# A nanobody against the flavin reductase RutF

The starting design is a 118-residue nanobody (VHH) modelled against RutF, a flavin reductase (DIM6/NTAB) family NADH-FMN oxidoreductase from Micromonospora. Every structure and every effect on binding described here is computed, not measured.

Target sequence, possibly one domain of the protein: MDEDDLSVPHRPDTGWLCADCARPWPCPIFRGRLRILYHRESDKLVTFMEHFRERAAEELTDLSPAEIEARFLGWISDPPPRRRLRSI

Starting nanobody: QVQLQESGGGLVQAGGSLRLSCAGSGRTSSIDRVAWFRQAPGKEREFVSSIELSSGTTVYRDSVKGRFTIARDNAANAVYLQMNSLKPEDTAVYYCAAIDYRTLIIYWGQGTQVTVSS

Co-folded model of the target and the binder:
Amino acid sequence: MDEDDLSVPHRPDTGWLCADCARPWPCPIFRGRLRILYHRESDKLVTFMEHFRERAAEELTDLSPAEIEARFLGWISDPPPRRRLRSI
Amino acid sequence: QVQLQESGGGLVQAGGSLRLSCAGSGRTSSIDRVAWFRQAPGKEREFVSSIELSSGTTVYRDSVKGRFTIARDNAANAVYLQMNSLKPEDTAVYYCAAIDYRTLIIYWGQGTQVTVSS
């Protein structure tokens, strides 16, 4: 029942993809690990991720500033309570 | 490059106490956040407590607040979890974890068993 194999690092490669699952880094597994490590400290998680956002913005020049912010910071905010119905 | 080793687990009766230690070896200079997790058989891993070493800021799962204390061991390269007023529901394997902020590697210990009998 465990989808997160803790022996797999899920670090970024030189192109900012996850070296283990090929999804854009931070990948969903790494995001989950960070939310757990920064439990109730999302302000400090933002500070941690800001260094990577700044570096990625210099390297991923095809992405707009809004896309970079969404990818590196936008997932950190405390999500609203989950609902049964999806909204668009 | 970093190894984390938990110790201090064991069997204790409800109401008792244990002190877990998470000792780091190797290149630990980029470790600033250490957390404790626990996992009971057939259950999902859950957060217990964390400490940011530079600030001393601590966080606790609500169910352990007032019973558990996480702290840095000033004399050692270690963090401990003092667990008081233990309950059977605290029974689990306890793991420590740390992130190296330069390499983004998350290190996990091998775990130490805590068993609280009623």
């Amino acid at each position: 029942m465990d989808e997160d194999d803790l022996s797999v690092p899920h670090r970024p490669d030189t192109g900012w993809l996850c070296a283990d699952c090929a999804r854009p880094w931070p990948c969903p597994i790494f995001r989950g690990r960070l939310r757990i490590l920064y439990h109730r400290e999302s302000d400090k998680l933002v500070t941690f991720m800001e260094h990577f956002r700044e570096r990625a913005a210099e390297e991923l020049t095809d992405l707009s500033p809004a896309e970079i912010e969404a990818r590196f910071l936008g997932w950190i905010s405390d999500p609203p309570p989950r609902r049964r119905l999806r909204s668009i | 490059q970093v190894q984390l080793q938990e110790s201090g687990g064991g069997l204790v009766q409800a109401g008792g106490s244990l002190r877990l230690s998470c000792a780091g070896s190797g290149r630990t200079s980029s470790i600033d956040r250490v957390a404790w997790f626990r996992q009971a058989p057939g259950k999902e891993r859950e957060f217990v407590s964390s400490i940011e070493l530079s600030s001393g800021t601590t966080v606790y799962r609500d169910s352990v607040k007032g019973r558990f204390t996480i702290a840095r061991d000033n004399a050692a390269n270690a963090v401990y979890l003092q667990m008081n007023s233990l309950k059977p529901e605290d029974t689990a394997v306890y793991y420590c974890a740390a992130i190296d902020y330069r390499t983004l590697i998350i290190y996990w210990g091998q775990g130490t068993q805590v068993t609280v009998s009623s």

Numbering is sequential along each chain, not by an antibody scheme. Residues belong to the nanobody unless marked as the target's.

CDR3 lays I99, L104 and I106 across a hydrophobic patch that includes target W25, F30, L37, F48 and F52. Nearby, salt bridges join R33 of CDR1 to target E41, E52 of CDR2 to target K44, and framework D62 to target R40. Framework F37, F47 and W108 add packing, and R45 pairs with target D4. This design is the baseline until a mutant scores above it and takes its place.

## The CDR loops along the target's helices

Problem: R33 lies against target L37 and Y38 and pairs with target E41, while V59 rests on target H39, R40 and E41. What follows from R to K at position 33 with V to Y at position 59?

Solution: Predicted affinity decreases. Both new residues keep the old partners, but I106 loses target L37. The contacts do not reveal which mutation is responsible.

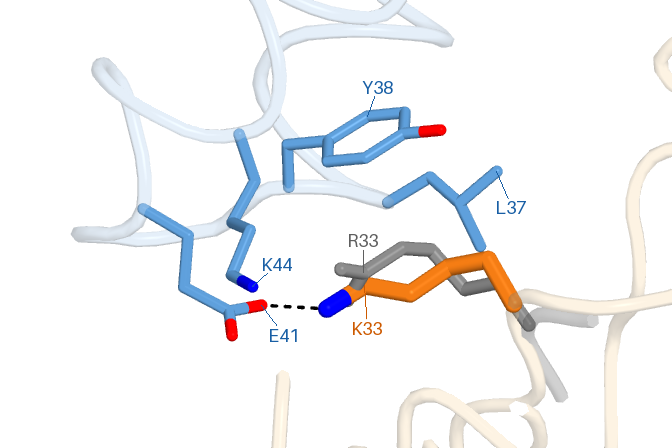
R to K at position 33 beside target L37, Y38, E41 and K44, with the old side chain gray, the new one orange and target residues blue. The close-ups each come from a single predicted structure, whose polar contacts are dashed; the description keeps to bonds found in a majority of the models.

Problem: T57 only grazes target E41 and K44. What does T to S at position 57 do?

Solution: Predicted binding is essentially unchanged, and the baseline stays. S57 forms a hydrogen bond to target E41, which may do little more than replace one with water.

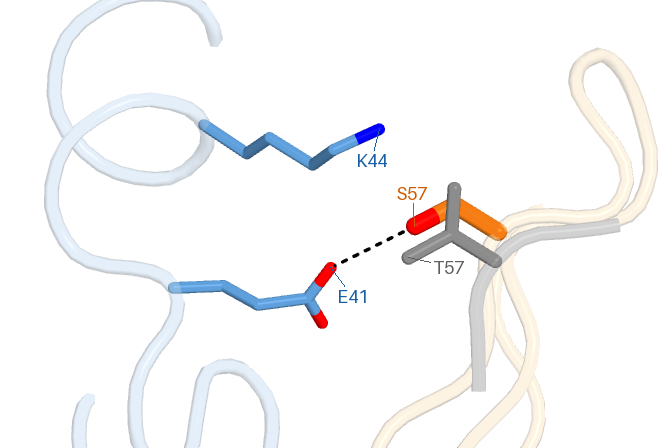
T to S at position 57, with target E41 and K44.

Problem: R33 meets target L37, Y38 and E41, and L104 covers target P12, W25, F48 and F52. How does R to I at position 33 fare with L to W at position 104?

Solution: Predicted affinity is far lower. The mutant cannot be placed reliably, so its contacts are unknown. Isoleucine cannot form a salt bridge and tryptophan may crowd the patch, so either could contribute.

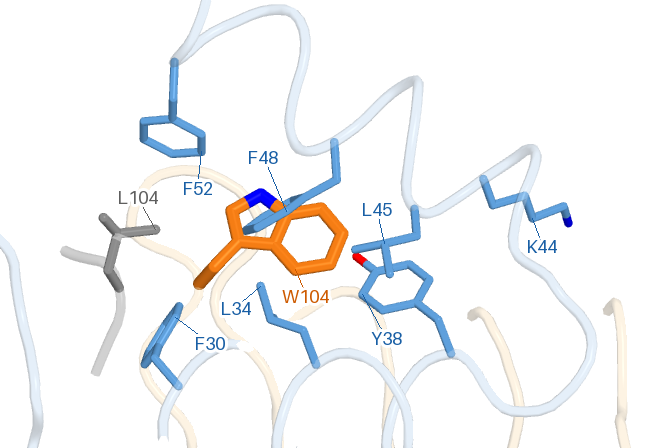
L to W at position 104, overlaid on the earlier design's pose, with target F30, L34, Y38, K44, L45, F48 and F52.

Problem: T57 skims target E41 and K44, as Y101 does target F48 and F52. What comes of T to K at position 57 and Y to I at position 101?

Solution: The mutant scores below the baseline. K57 gains a salt bridge to target E41 and I101 rests on target F48, but F37 loses target L37 and I99 loses target F48. The new contacts may not repay the lost packing.

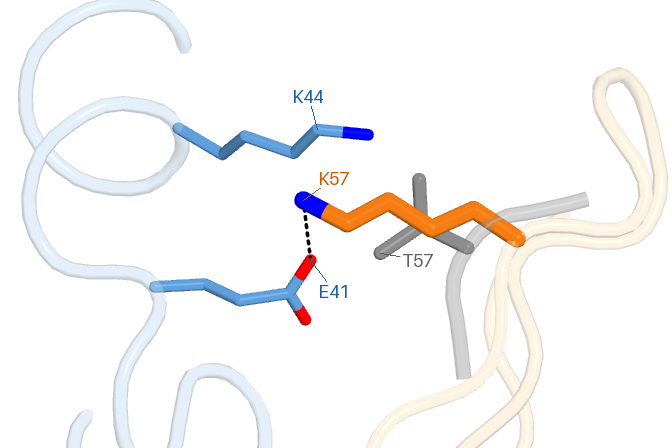
T to K at position 57, with target E41 and K44.

Problem: T57 sits at the fringe of target E41 and K44, while I106 nestles against target F30, R33 and L37. What about T to I at position 57 plus I to L at position 106?

Solution: Predicted binding is reduced. The modelled arrangement is too uncertain for contacts to explain why.

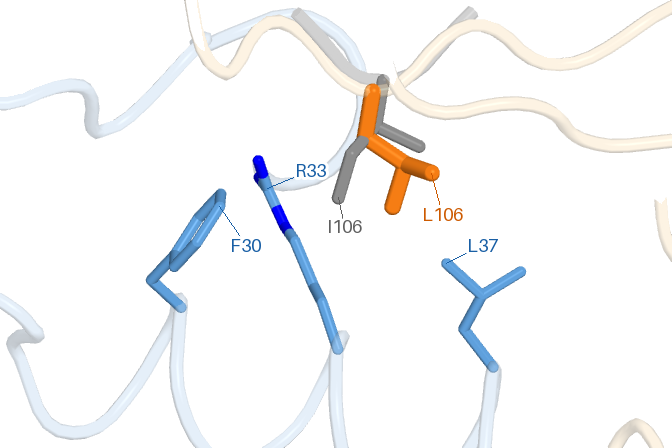
I to L at position 106, with target F30, R33 and L37.

Problem: S55 hardly reaches target K44, and A97 hardly reaches target L37. Do S to N at position 55 and A to S at position 97 matter?

Solution: Together they are expected to reduce affinity. No dependable structure of the complex emerges, so the cause remains open.

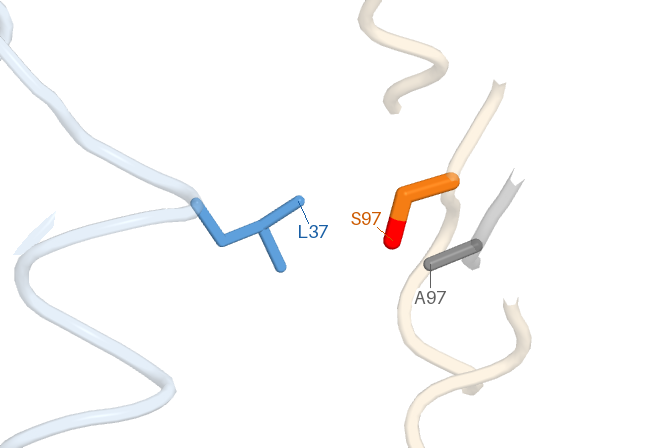
A to S at position 97, with target L37.

## The target's N-terminal loop and helical face

Problem: I105 leans on target R11. What is the effect of I to Q at position 105?

Solution: Predicted affinity increases, and this mutant becomes the baseline. Q105 keeps the packing and adds a hydrogen bond to target R11, plausibly because its amide suits arginine's polar tip. Elsewhere, R33 bonds to the backbone of target L37 and W108 reaches target R33, while F37 loses target I36 and L37, so the benefit may not be purely local.

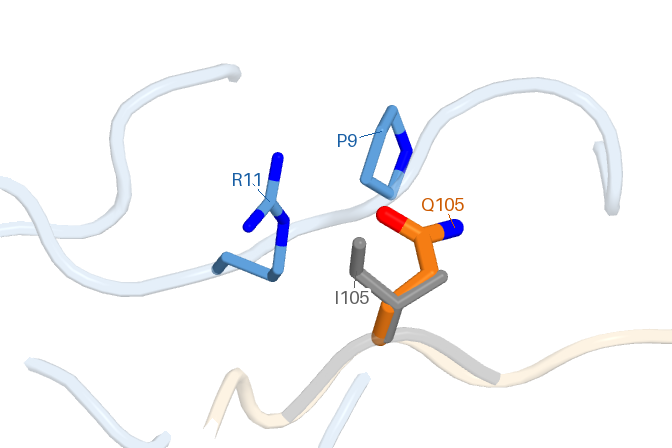
I to Q at position 105, with target P9 and R11.

Problem: In this baseline, T57 rests against target K44. What does T to P at position 57 bring?

Solution: Predicted affinity decreases sharply. P57 makes only glancing contact with target K44, and Q105 loses its packing against target R11. Proline restricts the backbone and lacks an amide hydrogen, which may distort this stretch of CDR2.

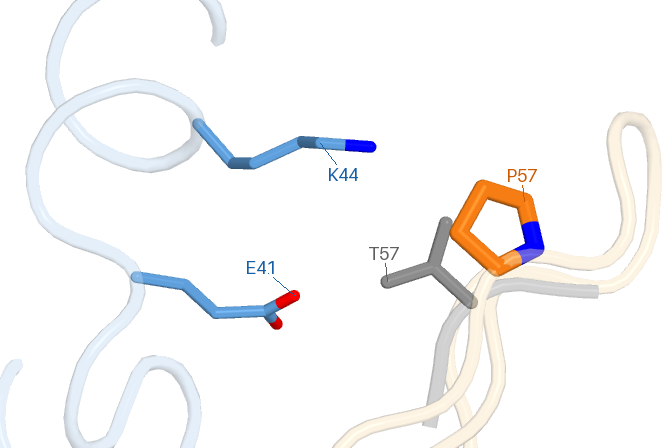
T to P at position 57, with target E41 and K44.

Problem: A35 just brushes target L37, and T57 lies on target K44. How do A to F at position 35 and T to S at position 57 work together?

Solution: Predicted binding is improved, and both enter the baseline. The nanobody shifts, with F35 against target L37 and Y38 and S57 lacking a steady partner. R33 trades target L37 and Y38 for target K44, F37 regains target L37, and F47 meets target R40. The ring may fill spare space, although it is not tested alone.

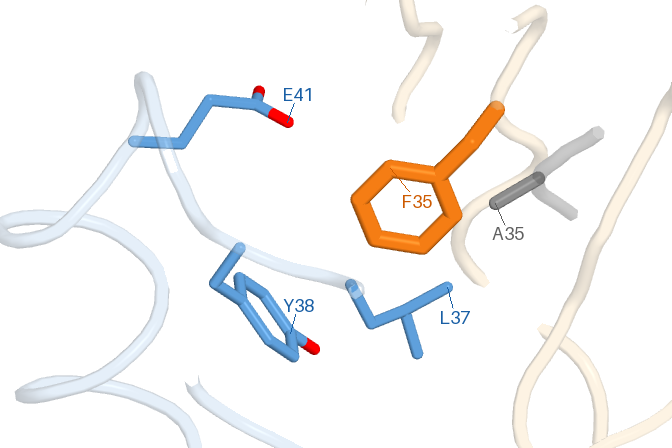
A to F at position 35, with target L37, Y38 and E41.

Problem: F35 contacts target L37 and Y38, L104 contacts target R11, W25, F30, F48 and F52, and Q105 bonds to the backbone of target L6. What results from F to A at position 35, L to P at position 104 and Q to I at position 105?

Solution: Predicted affinity is higher, and all three carry forward. The nanobody shifts again, setting P104 against target P12, W25, F30, F48 and F52, and I105 against target P9 and R11. A35 only brushes target L37, R33 returns to target L37 and Y38, and F47 moves from target R40 and E41 to target H39.

Two of these mutations restore starting residues, so only P104 separates this design from the earlier, neutral S57 mutant. That points to proline, whose compact ring may fit among the aromatics while stiffening CDR3.

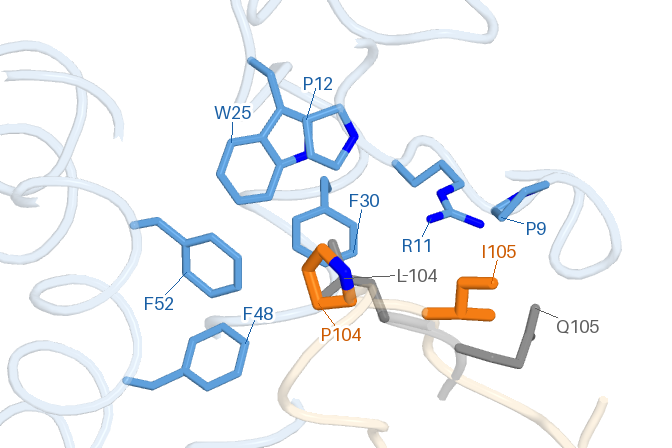
L to P at position 104 and Q to I at position 105, with target P9, R11, P12, W25, F30, F48 and F52.

## Around target L37, E41 and K44

Problem: I99 sits on target L37 and F48. What happens with I to F at position 99?

Solution: Predicted affinity is lower. F99 keeps both partners and adds target L34 and Y38, and S57 bonds to target K44. However, R33 now lies near that lysine's positive charge. Repulsion or crowding may outweigh the wider contact.

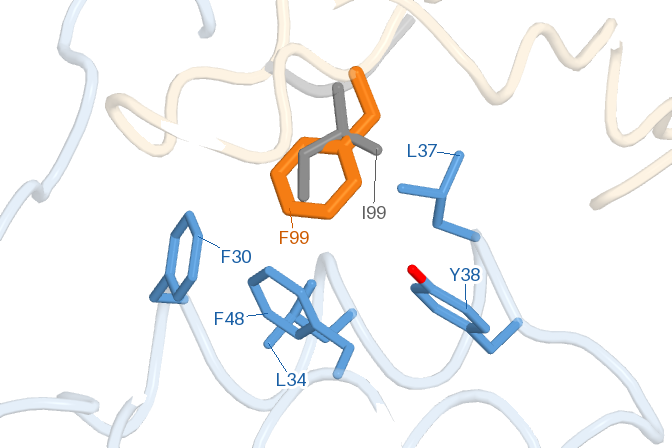
I to F at position 99, with target F30, L34, L37, Y38 and F48.

Problem: R33 stretches over target L37 and Y38 to pair with target E41. How does R to N at position 33 compare?

Solution: It scores far below the baseline. N33 merely grazes target Y38, and the bridge from E52 to target K44 disappears too. Short, neutral asparagine apparently replaces neither arginine's reach nor its charge.

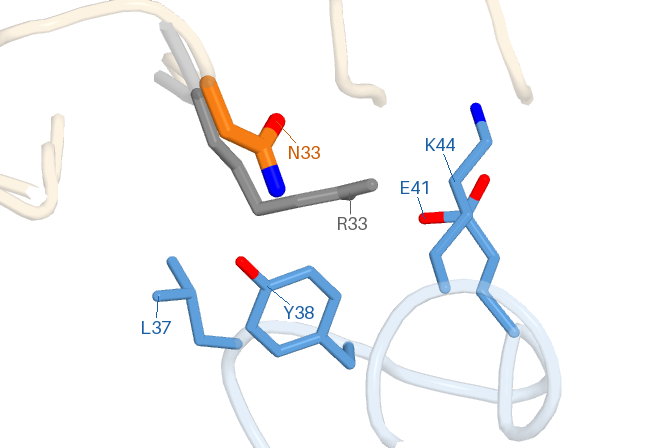
R to N at position 33, with target L37, Y38, E41 and K44.

Problem: E52 pairs with target K44, V59 touches target E41, and Y101 touches target F48. What follows from E to Y at position 52, V to S at position 59 and Y to M at position 101?

Solution: Predicted binding is reduced. Y52 lies against target K44 without a salt bridge, S59 bonds to target E41, and M101 keeps target F48. R33 swaps packing against target L37 for a bond to its backbone, and D62 loses target R40. The two missing salt bridges are a plausible cause.

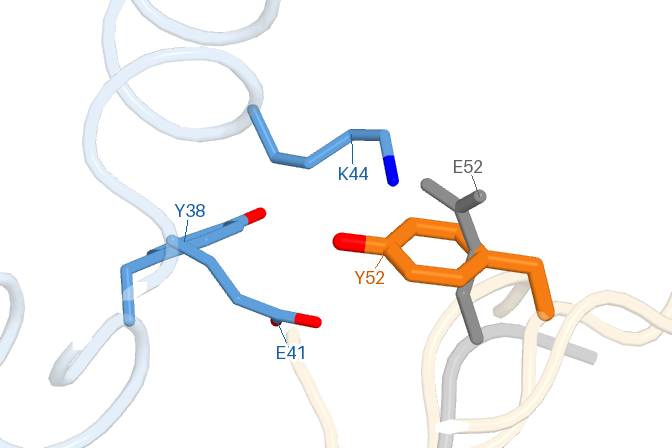
E to Y at position 52, with target Y38, E41 and K44.

## CDR3 and the neighbouring polar contacts

Problem: S50 hydrogen-bonds to target E41, T103 skims target R11 and P12, and I106 contacts target F30, R33 and L37. What do S to T at position 50, T to V at position 103 and I to L at position 106 do?

Solution: They are expected to reduce affinity. T50 loses the hydrogen bond, V103 scarcely meets target R11, and L106 loses target F30, although the R102 backbone gains a bond to target R55. Side-chain shape seems to matter even between similar residues, but no single mutation can be blamed.

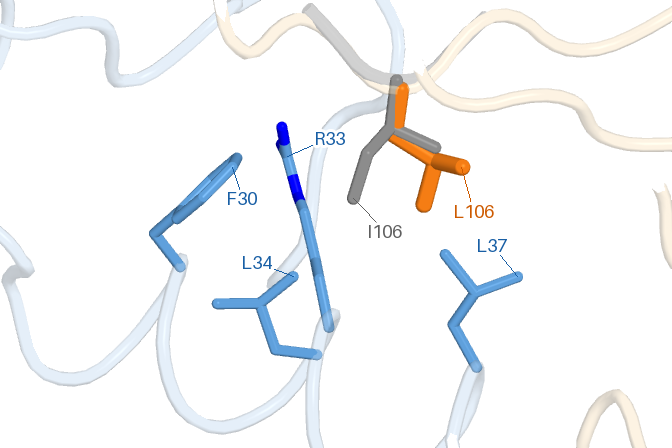
I to L at position 106, with target F30, R33, L34 and L37.

Problem: R33 engages target L37, Y38 and E41, S55 grazes target K44, and P104 sits among target P12, W25, F30, F48 and F52. What comes of R to K at position 33, S to D at position 55 and P to I at position 104?

Solution: Predicted affinity decreases greatly. D55 forms a salt bridge with target K44 and V59 gains target H39, but K33 loses target L37 and I104 loses target P12 and F48. E52 also approaches the like-charged target E41. Poorer packing and repulsion probably outweigh the gains.

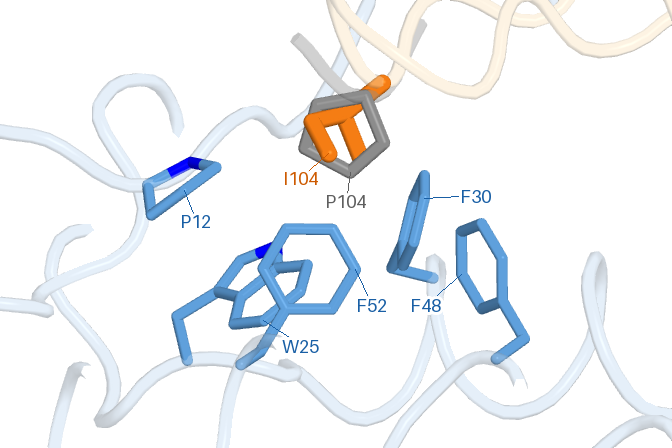
P to I at position 104, with target P12, W25, F30, F48 and F52.

Problem: A97 has only slight contact with target L37. What is the effect of A to K at position 97?

Solution: Predicted binding is strongly reduced. K97 reaches target I36, while E52 loses its packing against target K44 and R33 comes close to that lysine. A long, charged side chain beside hydrophobic residues may be costly to bury and may displace its neighbours.

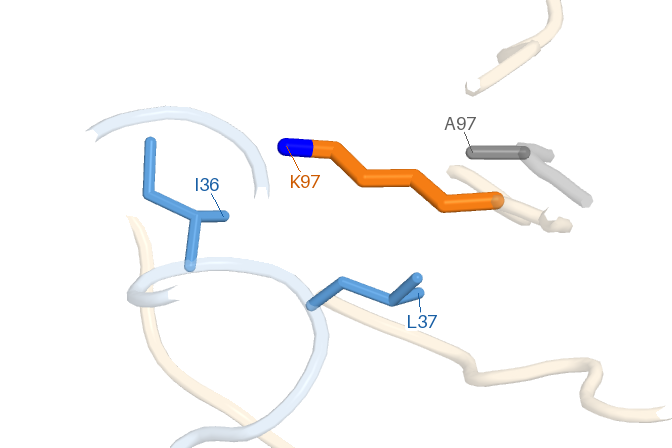
A to K at position 97, with target I36 and L37.

## The partners of target E41 and R11

Problem: S50 bonds to target E41, and I105 rests on target P9 and R11. How does S to N at position 50 fare with I to V at position 105?

Solution: The pair scores below the baseline. Both residues keep their partners, N50 adds a bond to the backbone of target L37, and S57 bonds to target K44. Apart from R33 nearing the like-charged target K44, the contacts offer little explanation.

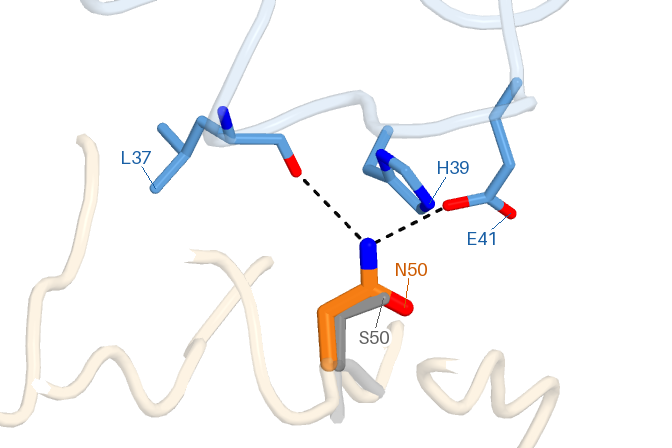
S to N at position 50, with target L37, H39 and E41.

Problem: R33 combines packing against target L37 and Y38 with a salt bridge to target E41. What does R to Y at position 33 do?

Solution: Predicted affinity is much lower. The nanobody repositions, with Y33 against target H51 and F52, and the bridges from E52 to target K44 and D62 to target R40 break. This suggests that arginine helps orient the whole interface.

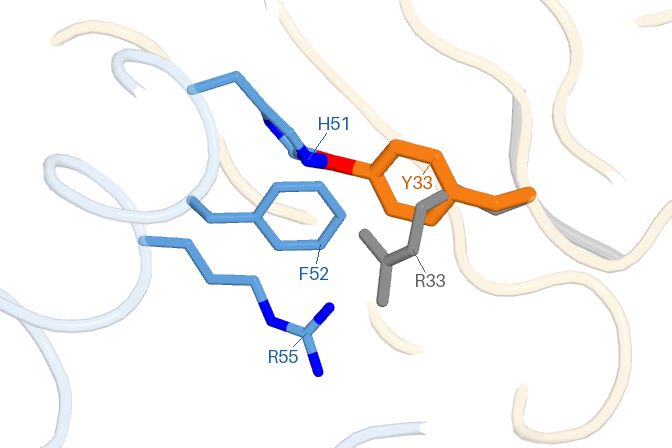
R to Y at position 33, with the old binder overlaid on the new pose beside target H51, F52 and R55.

Problem: R33 contacts target L37, Y38 and E41, and I105 contacts target P9 and R11. What about R to K at position 33 with I to E at position 105?

Solution: Predicted affinity decreases. E105 keeps its packing and adds a salt bridge to target R11, while K33 holds target Y38 and E41 but loses target L37. Every mutant containing K33 scores below its baseline, hinting that charge alone is insufficient, though lysine is never tested by itself.

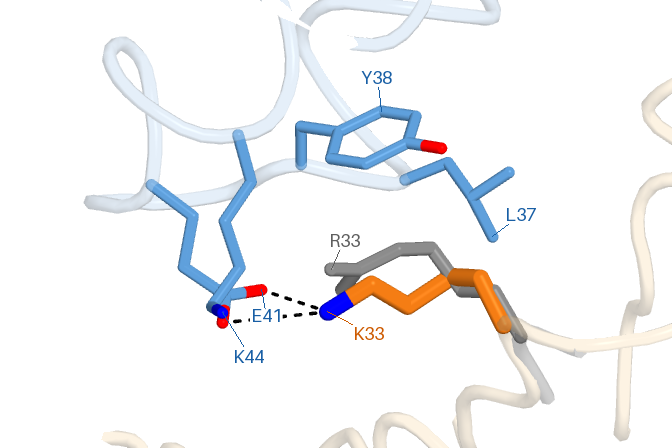
R to K at position 33, with target L37, Y38, E41 and K44.

## The whole interface

The best design overall: QVQLQESGGGLVQAGGSLRLSCAGSGRTSSIDRVAWFRQAPGKEREFVSSIELSSGSTVYRDSVKGRFTIARDNAANAVYLQMNSLKPEDTAVYYCAAIDYRTPIIYWGQGTQVTVSS

It differs from the start by T to S at position 57 and L to P at position 104. Its predicted affinity is far higher, and its interface is modelled with confidence.

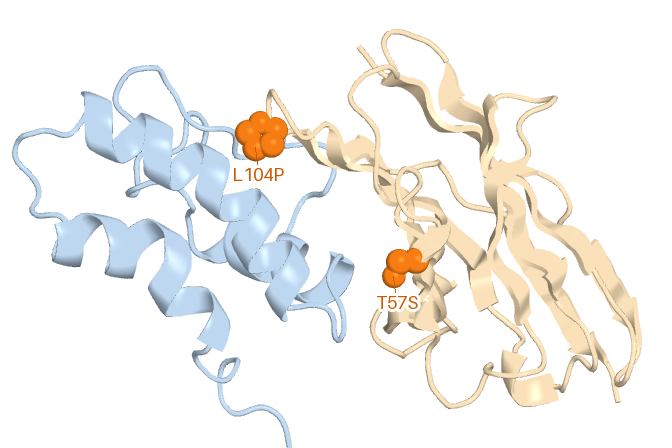
The final complex, with the target pale blue, the binder pale orange and side chains that differ from the start as orange spheres.

The predictions favor compact hydrophobic side chains in CDR3: proline at 104 among the target's aromatic rings, isoleucine at 99 on target L37 and F48, and, less certainly, isoleucine at 106 on target F30, R33 and L37. Position 105 can meet target R11 with isoleucine or glutamine, while framework F37, F47 and W108 supply surrounding packing.

On the charged side, they favor arginine at 33, which both covers target L37 and Y38 and pairs with target E41. It is supported by S50 bonding to target E41 and by acidic residues at 52 and 62 facing target K44 and R40. Small residues suit positions 57 and 97.

They disfavor replacing R33, or introducing proline at 57, lysine at 97 or phenylalanine at 99. In these models, an extra hydrogen bond or salt bridge seldom compensates for disturbing the packing and charge pairs already in place.